# A helical minibinder against cysteine dioxygenase

The target was a cysteine dioxygenase from the DPANN group of archaea, or possibly one domain of it.

Target sequence: MIHSLENIFEKIIEIKREGLTSFLNEVPTLLKEAYDDPNFSKSIIFPKLKGENYSRKLLISDEIIGPAIWAISWPNSSYAPPHNHNGEACVNYIAKGDLLVRDYKEIKRGEKYELNLINTEIKSSGDSIGIDPRINNVHSINSLSESQSLHVYPSYYENSEIFEFSEFSKKYNGLDLYIKKRINLSKEEEYEN

The starting binder, 63 residues long: NKEIIKILEKLIQIAQKEFRKVAKQEEKDFKKKGKGSKSQKELENLLKLIAMLKKALRKLKKQ

Co-folded model of the target and the binder:
């Protein structure tokens, strides 16, 4: 197979037409096979590292058909706080480095939210992460080393919601509570912990 | 200031190594029991420490 960004994108479109299960099962293999080809991997330009925060760059998308492929650069010890993907699935391929990935179930508590951890995994170069919105759609990422990843969504979108710690609530038996904030993904903002 | 910068860089590296160690333990604990709440809190504290050290380092390098 010829491994170019355009050819991989066309394959992802075909896989998406087969449904969500095929997307989650087949896209990881496609990305790994493509990235193992040095001609493909050298053609992928990851965004420059900016200070302490991760950076993202749209590589290719189709707003009518979807999908979208993003490249993300992670400085060591950078953090993507708990966030969703507009109800969409996501496949993350780890091109370089190590990422700690946590999945959460959001539980509404009045006007705020509890985040219940339902999975935690460390993923390294060559690994993939699949986010199945039928199970959950909230995750966070910590880089354990300087890292690079490809993120594939079945649809293009510009906005998501992040969950920011708000309070420790005695009303809800000592739970950490969060507020949701809407963010524009095409305008990256630094996250400070 | 050069001595303080080197100390902060070392402290960041030590904290990053500890973060990785605890993260590996959290993954192991979660797969075994389905919960990692104590490791989760420790990682949050380490992340805050690393962020604070990086902020201090950034300020010193601007002087």
């Amino acid at each position: 197979m010829i491994h170019s960004l355009e050819n991989i994108f066309e394959k992802i479109i075909e896989i998406k037409r087969e449904g969500l299960t095929s997307f989650l099962n087949e896209v990881p293999t496609l990305l790994k096979e493509a990235y193992d080809d040095p001609n493909f991997s050298k053609s992928i330009i990851f965004p420059k590292l900016k200070g302490e925060n991760y950076s993202r760059k749209l590589l290719i998308s189709d707003e009518i058909i979807g999908p979208a492929i993003w490249a993300i650069s992670w400085p060591n010890s950078s953090y993507a706080p708990p966030h969703n993907h507009n109800g969409e699935a996501c496949v993350n391929y780890i091109a370089k480095g190590d990422l700690l990935v946590r999945d959460y179930k959001e539980i509404k508590r009045g006007e705020k939210y509890e985040l219940n951890l339902i999975n935690t995994e460390i993923k390294s170069s060559g690994d993939s992460i699949g986010i199945d919105p039928r199970i959950n759609n909230v995750h966070s990422i910590n880089s354990l080393s300087e890292s690079q990843s490809l993120h594939v969504y079945p649809s293009y979108y510009e906005n998501s919601e992040i969950f920011e710690f708000s309070e420790f609530s005695k009303k809800y038996n000592g739970l950490d509570l969060y507020i949701k904030k809407r963010i524009n993904l095409s305008k990256e903002e630094e996250y400070e912990n | 200031n050069k001595e303080i910068i080197k100390i902060l860089e070392k402290l960041i590296q030590i904290a990053q190594k500890e973060f990785r160690k605890v993260a590996k333990q959290e993954e192991k604990d979660f797969k075994k029991k389905g919960k990692g709440s104590k490791s989760q809190k420790e990682l949050e504290n380490l992340l805050k420490l690393i962020a604070m050290l990086k902020k201090a380092l950034r300020k010193l390098k601007k002087q």

The site lay mostly on strands, taking in target S77 to Y79, D98, L100, R102, N116 to I122, N142 and S143, with the loop residues E52, N76, L144 and N193. The binder met it with two helices. Helix 1 lay across target L144 and the strand from L117 to I122, while helix 2 reached target Y79, N76 and E52. All the structures and binding effects here were computed, not measured, and may be mistaken.

## Helix 1 and the connecting loop

Step 1 was R20->F/E27->Q, both in helix 1. Binder R20 had rested on target L144 and hydrogen-bonded to its backbone, while E27 had lain against target E121 and I122, with a hydrogen bond to the I122 backbone. Predicted affinity was higher, and this became the best design so far. F20 gave up the hydrogen bond but covered target D98 as well as L144, Q27 kept the glutamate's contacts, and binder L47 picked up target S77. The ring may have suited that surface, or removing a negative charge beside target E121 may have helped; the pair could not be separated.

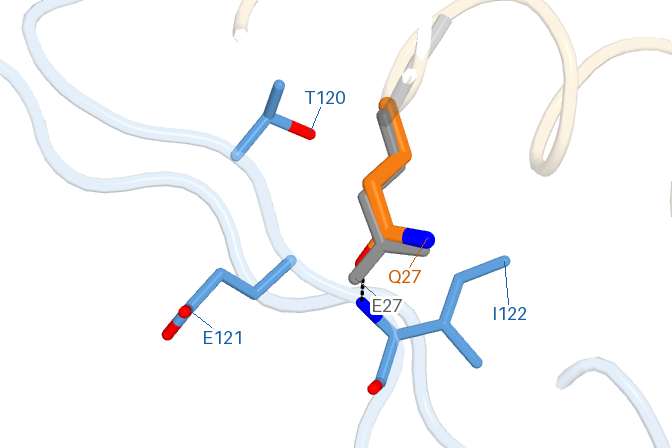
Binder E27->Q beside target T120, E121 and I122, with the old side chain in gray, the new one in orange and the target's residues in blue. These views use one predicted model apiece and draw its polar contacts as dashes; the description keeps to bonds found in a majority of the models.

Step 2, G36->Y, changed a glycine in the binder's loop that had no lasting contact with the target. Predicted affinity was essentially unchanged, and the glycine stayed. The tyrosine only grazed target L117, probably too lightly to matter. Elsewhere, binder Q40 left L117 and binder R58 settled against target E52.

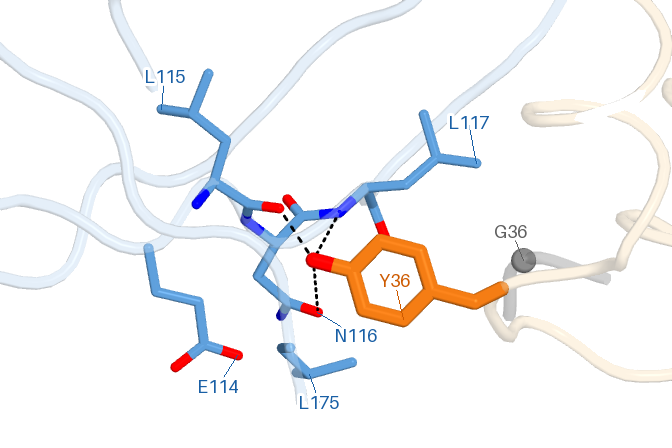
Binder G36->Y with target E114, L115, N116, L117 and L175.

## Around target D98 and L144

Step 3 combined A15->V/F20->K/Q40->R. Binder A15 had made no steady contact, F20 had covered target D98 and L144, and Q40 in helix 2 had touched target L117. The combination was predicted to weaken binding greatly and was dropped. V15 still sat clear of the target, K20 formed a salt bridge with D98 while staying on L144, and R40 lay against target R102. Losing the ring and bringing two arginines together were both plausible costs, and the new salt bridge did not rescue the design.

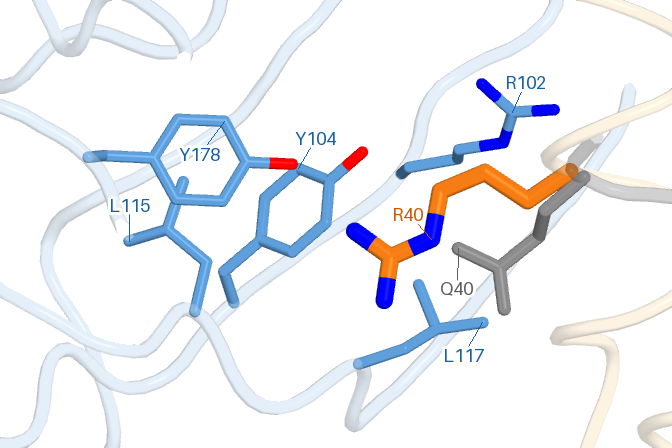
Binder Q40->R among target R102, Y104, L115, L117 and Y178.

In step 4, Q16->L/F20->V/K24->F, all the mutations fell in helix 1. Binder Q16 had touched target N76 and hydrogen-bonded to S77, F20 had spanned target D98 and L144, and K24 had leaned on target I122. The predicted effect was negative. L16 kept N76 without the hydrogen bond, V20 reached only L144, and F24 stayed on I122. Binder K54 gained hydrogen bonds to target N76 and S77, but binder A23 and Q40 came off target L100 and L117, respectively. The smaller side chain at 20 or the missing amide at 16 could have been responsible.

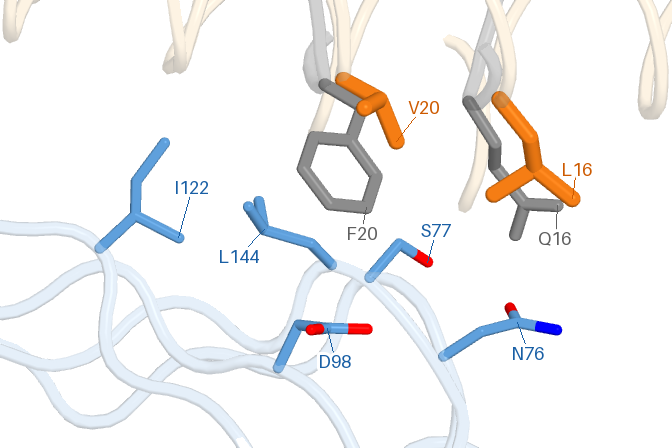
Binder Q16->L/F20->V with target N76, S77, D98, I122 and L144.

Step 5 was F20->H/K24->V/L47->E. It replaced the ring on target D98 and L144, the lysine on target I122, and a helix 2 leucine that had touched target S77 and Y79. By the score, it was inferior to the best design so far. H20 held only L144, V24 remained on I122, and E47 held only Y79. Putting polar groups at two hydrophobic positions probably thinned the packing, although neither change was tested alone.

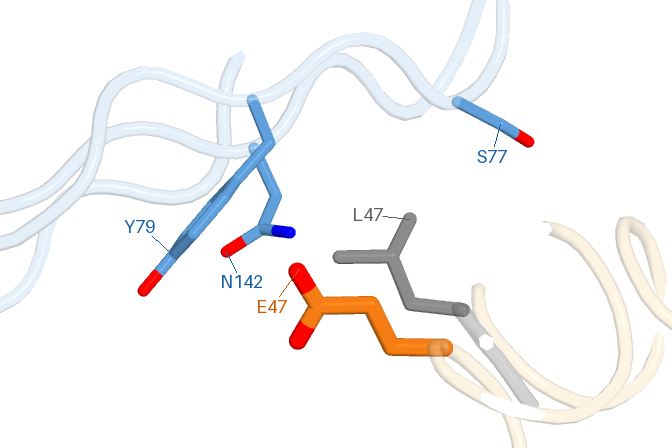
Binder L47->E next to target S77, Y79 and N142.

## The target loops at E52, N76 and L144

Step 6 made the single mutation K54->E in helix 2. The lysine had lain against target E52 and hydrogen-bonded to the backbone of target N76. Reversing its charge was predicted to destabilize the complex. The glutamate lost the hydrogen bond and remained against E52, so repulsion between neighboring carboxylates was the likely cause.

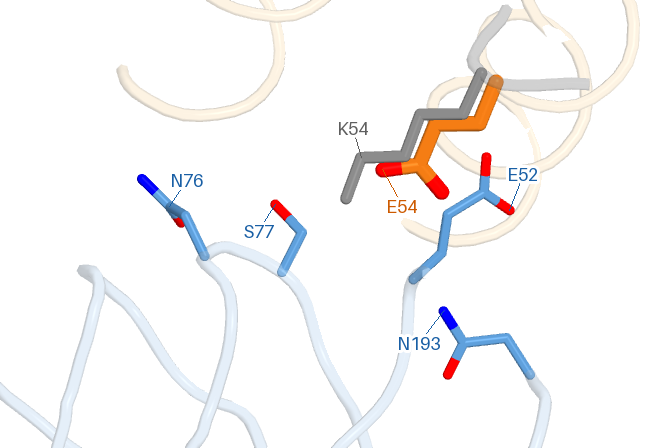
Binder K54->E with target E52, N76, S77 and N193.

Step 7, F20->A/K54->Q, changed the same lysine, on target E52 and N76, together with the ring on target D98 and L144. Predicted affinity was lower. A20 scarcely reached L144, Q54 kept E52 but not the bond to N76, and binder L47 slipped off target S77. The alanine was a natural suspect, since it left the ring's patch nearly bare, but this step alone could not apportion the loss.

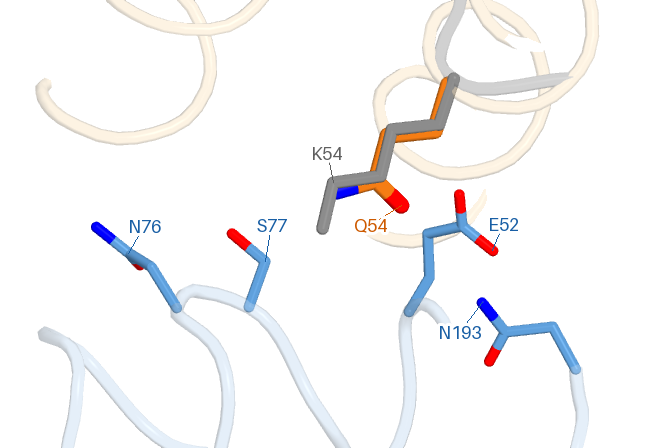
Binder K54->Q near target E52, N76, S77 and N193.

In step 8, F20->L, the ring over target D98 and L144 was the only thing replaced. The mutation was predicted to weaken binding, so the design from step 1 remained the best so far. Leucine touched L144 but missed D98, and binder A23 lost its own contact with L144. Hydrophobicity alone was apparently insufficient. The breadth of the phenyl ring, spanning both target residues, seemed to matter.

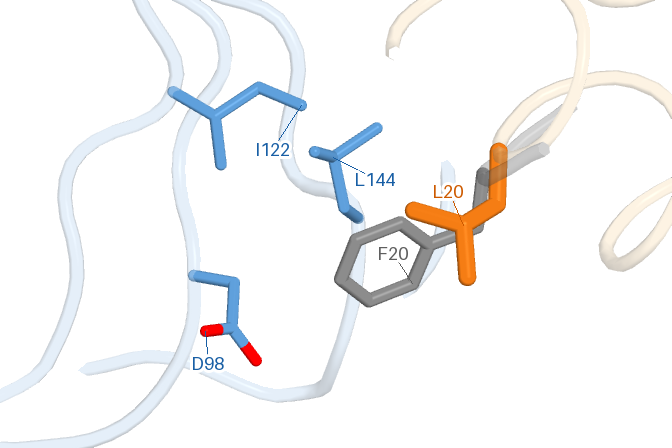
Binder F20->L with target D98, I122 and L144.

## Target R102 and the strand from L117 to I122

Step 9 paired mutations at opposite ends of the helix 1 contact face, Q16->W/F30->D. Binder Q16 had engaged target N76 and S77, and F30 had stretched along target L117, I118, N119 and T120. The predicted effect was strongly negative. The variant could not be placed reliably on the target, so its contacts were unknown. A short, charged aspartate would be a poor substitute for a ring lying along a strand, and tryptophan may have crowded the N76 region, but both explanations were conjecture.

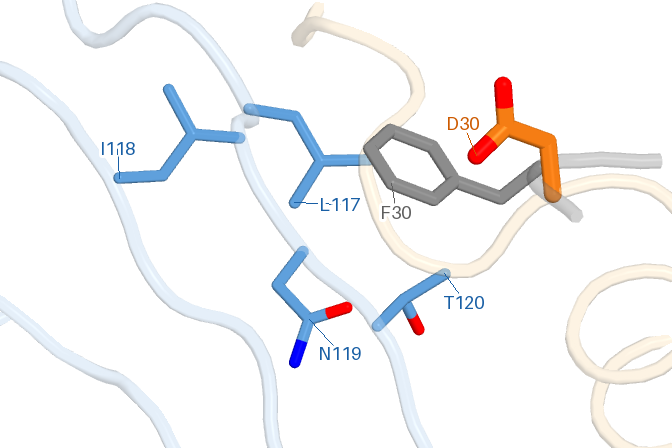
Binder F30->D, with the variant laid onto the earlier design's pose, beside target L117, I118, N119 and T120.

Step 10 was E26->K. This helix 1 glutamate had formed a salt bridge with target R102, and had both touched and hydrogen-bonded to target T120. Predicted affinity was far lower, and E26 was retained. The lysine lost both polar interactions and only brushed T120. It probably paid twice, by removing a charge pair and by putting a positive group near R102.

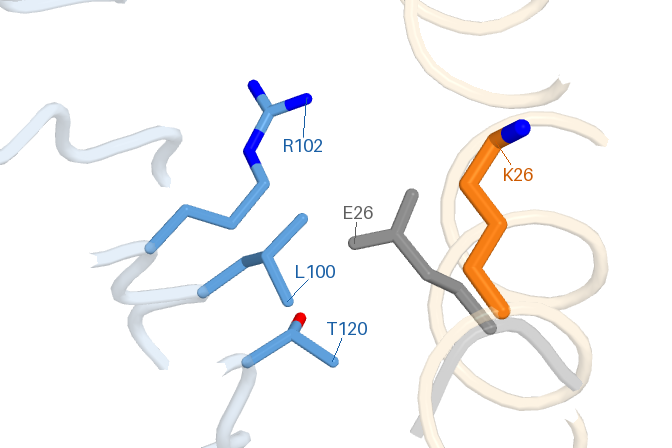
Binder E26->K with target L100, R102 and T120.

## The surface around target N142 and Y79

Step 11, F19->Y, added a hydroxyl to a helix 1 ring that had rested on target N142 and L144. It was predicted to strengthen binding and was carried forward. Y19 stayed on L144, reached target S77 and hydrogen-bonded to N142, although binder A23 and Q40 lost their respective contacts with target L100 and L117. Tyrosine seemed to suit this mixed surface, offering a ring to the leucine and a polar tip to the asparagine.

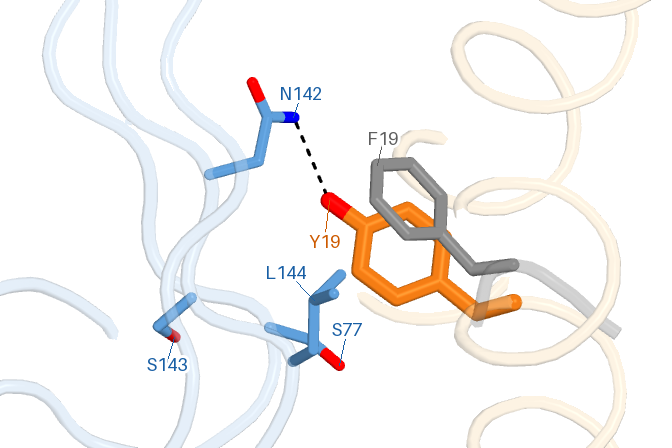
Binder F19->Y among target S77, N142, S143 and L144.

Step 12 was K24->I/L43->F/L47->F. Binder K24 had leaned on target I122; in helix 2, L43 had hardly reached target L100 and R102, and L47 had touched target S77 and Y79. The variant was superior by the score and became the best design so far. I24 stayed on I122, F43 lay against target L100, R102, N142 and L144, and F47 sat on target Y79 and N193.

Other residues adjusted as well. Binder Y19 gained a hydrogen bond to the backbone of target S143, binder K35 bonded to target N116 and touched L117, and binder E26 lost its packing against target T120. It was tempting to think that F43 filled a gap the leucine had left, but any of the three mutations could have contributed.

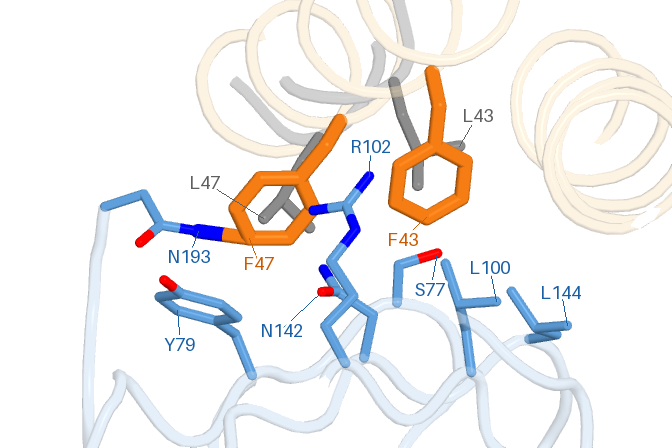
Binder L43->F/L47->F with target S77, Y79, L100, R102, N142, L144 and N193.

## The edges of the site

Step 13, A51->N, altered a helix 2 alanine that had only skimmed target N193. The predicted effect was about neutral, and the alanine was kept. Asparagine made the same glancing contact, suggesting that this position lay too far out for the swap to matter.

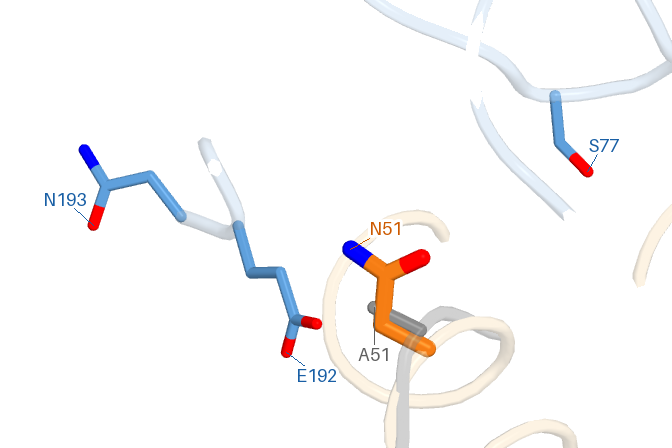
Binder A51->N near target S77, E192 and N193.

Step 14 combined F30->K/A51->N/M52->E. Binder F30 had covered target L117 through T120, A51 had skimmed target N193, and M52 had no steady partner. Together the mutations were predicted to destabilize the complex, and they were discarded. K30 touched only T120, and neither N51 nor the binder's new E52 held any contact. Binder K35 left target L117, while binder A23 and E26 regained packing on target L100 and T120, respectively. Because A51->N had been neutral alone, the lost ring was the likeliest cause, though an effect of M52->E could not be excluded.

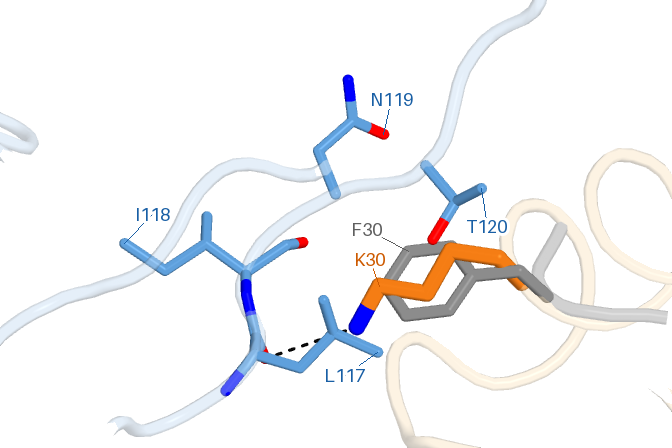
Binder F30->K along target L117, I118, N119 and T120.

Step 15 made K54->Q by itself, replacing the lysine that had touched target E52 and bonded to the backbone of target N76. Predicted affinity stayed about level, and the lysine was retained. Q54 kept E52 but lost the hydrogen bond; binder R58 settled against target E52, and binder E26 lost its hydrogen bond to target T120. The bond to N76 thus looked dispensable. That pointed to repulsion in step 6 and to F20->A in step 7, although those steps were made on an earlier design.

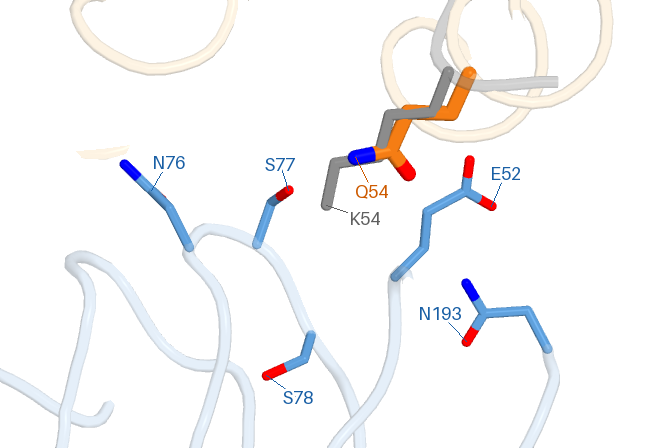
Binder K54->Q with target E52, N76, S77, S78 and N193.

## The whole interface

The best design overall came from step 12. It carried F19->Y/R20->F/K24->I/E27->Q/L43->F/L47->F, its interface was modelled with confidence, and its predicted affinity was far higher than that of the starting binder.

Final sequence: NKEIIKILEKLIQIAQKEYFKVAIQEQKDFKKKGKGSKSQKEFENLFKLIAMLKKALRKLKKQ

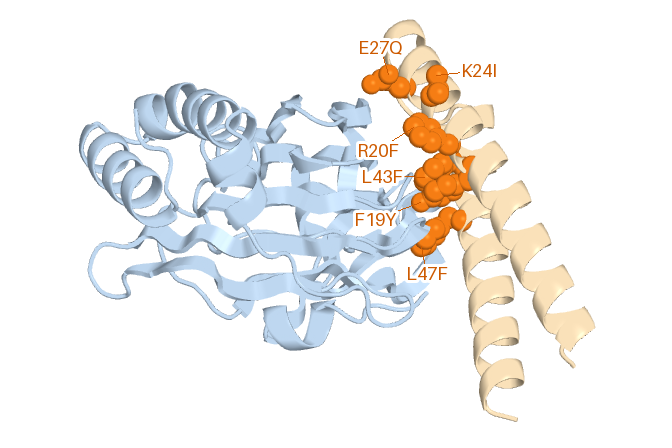
The whole final complex, with the target in pale blue, the binder in pale orange and the side chains that differ from the start as orange spheres.

The predictions favored aromatic side chains spread across the target's strands and around L144. On binder helix 1, that meant phenylalanine at 20 over target D98 and L144, tyrosine at 19 with its hydroxyl near target N142 and S143, and probably phenylalanine at 30 along target L117 to T120. Binder F43, F47 and I24 were favored as a group, and Q27, bonded to the backbone of target I122, only in company with F20.

Around those rings, the predictions favored glutamate at binder position 26, facing target R102, and either lysine or glutamine at 54, beside target E52. They argued against a positive charge at 26, a negative charge at 54, and trading the rings at 20 or 30 for smaller or charged side chains.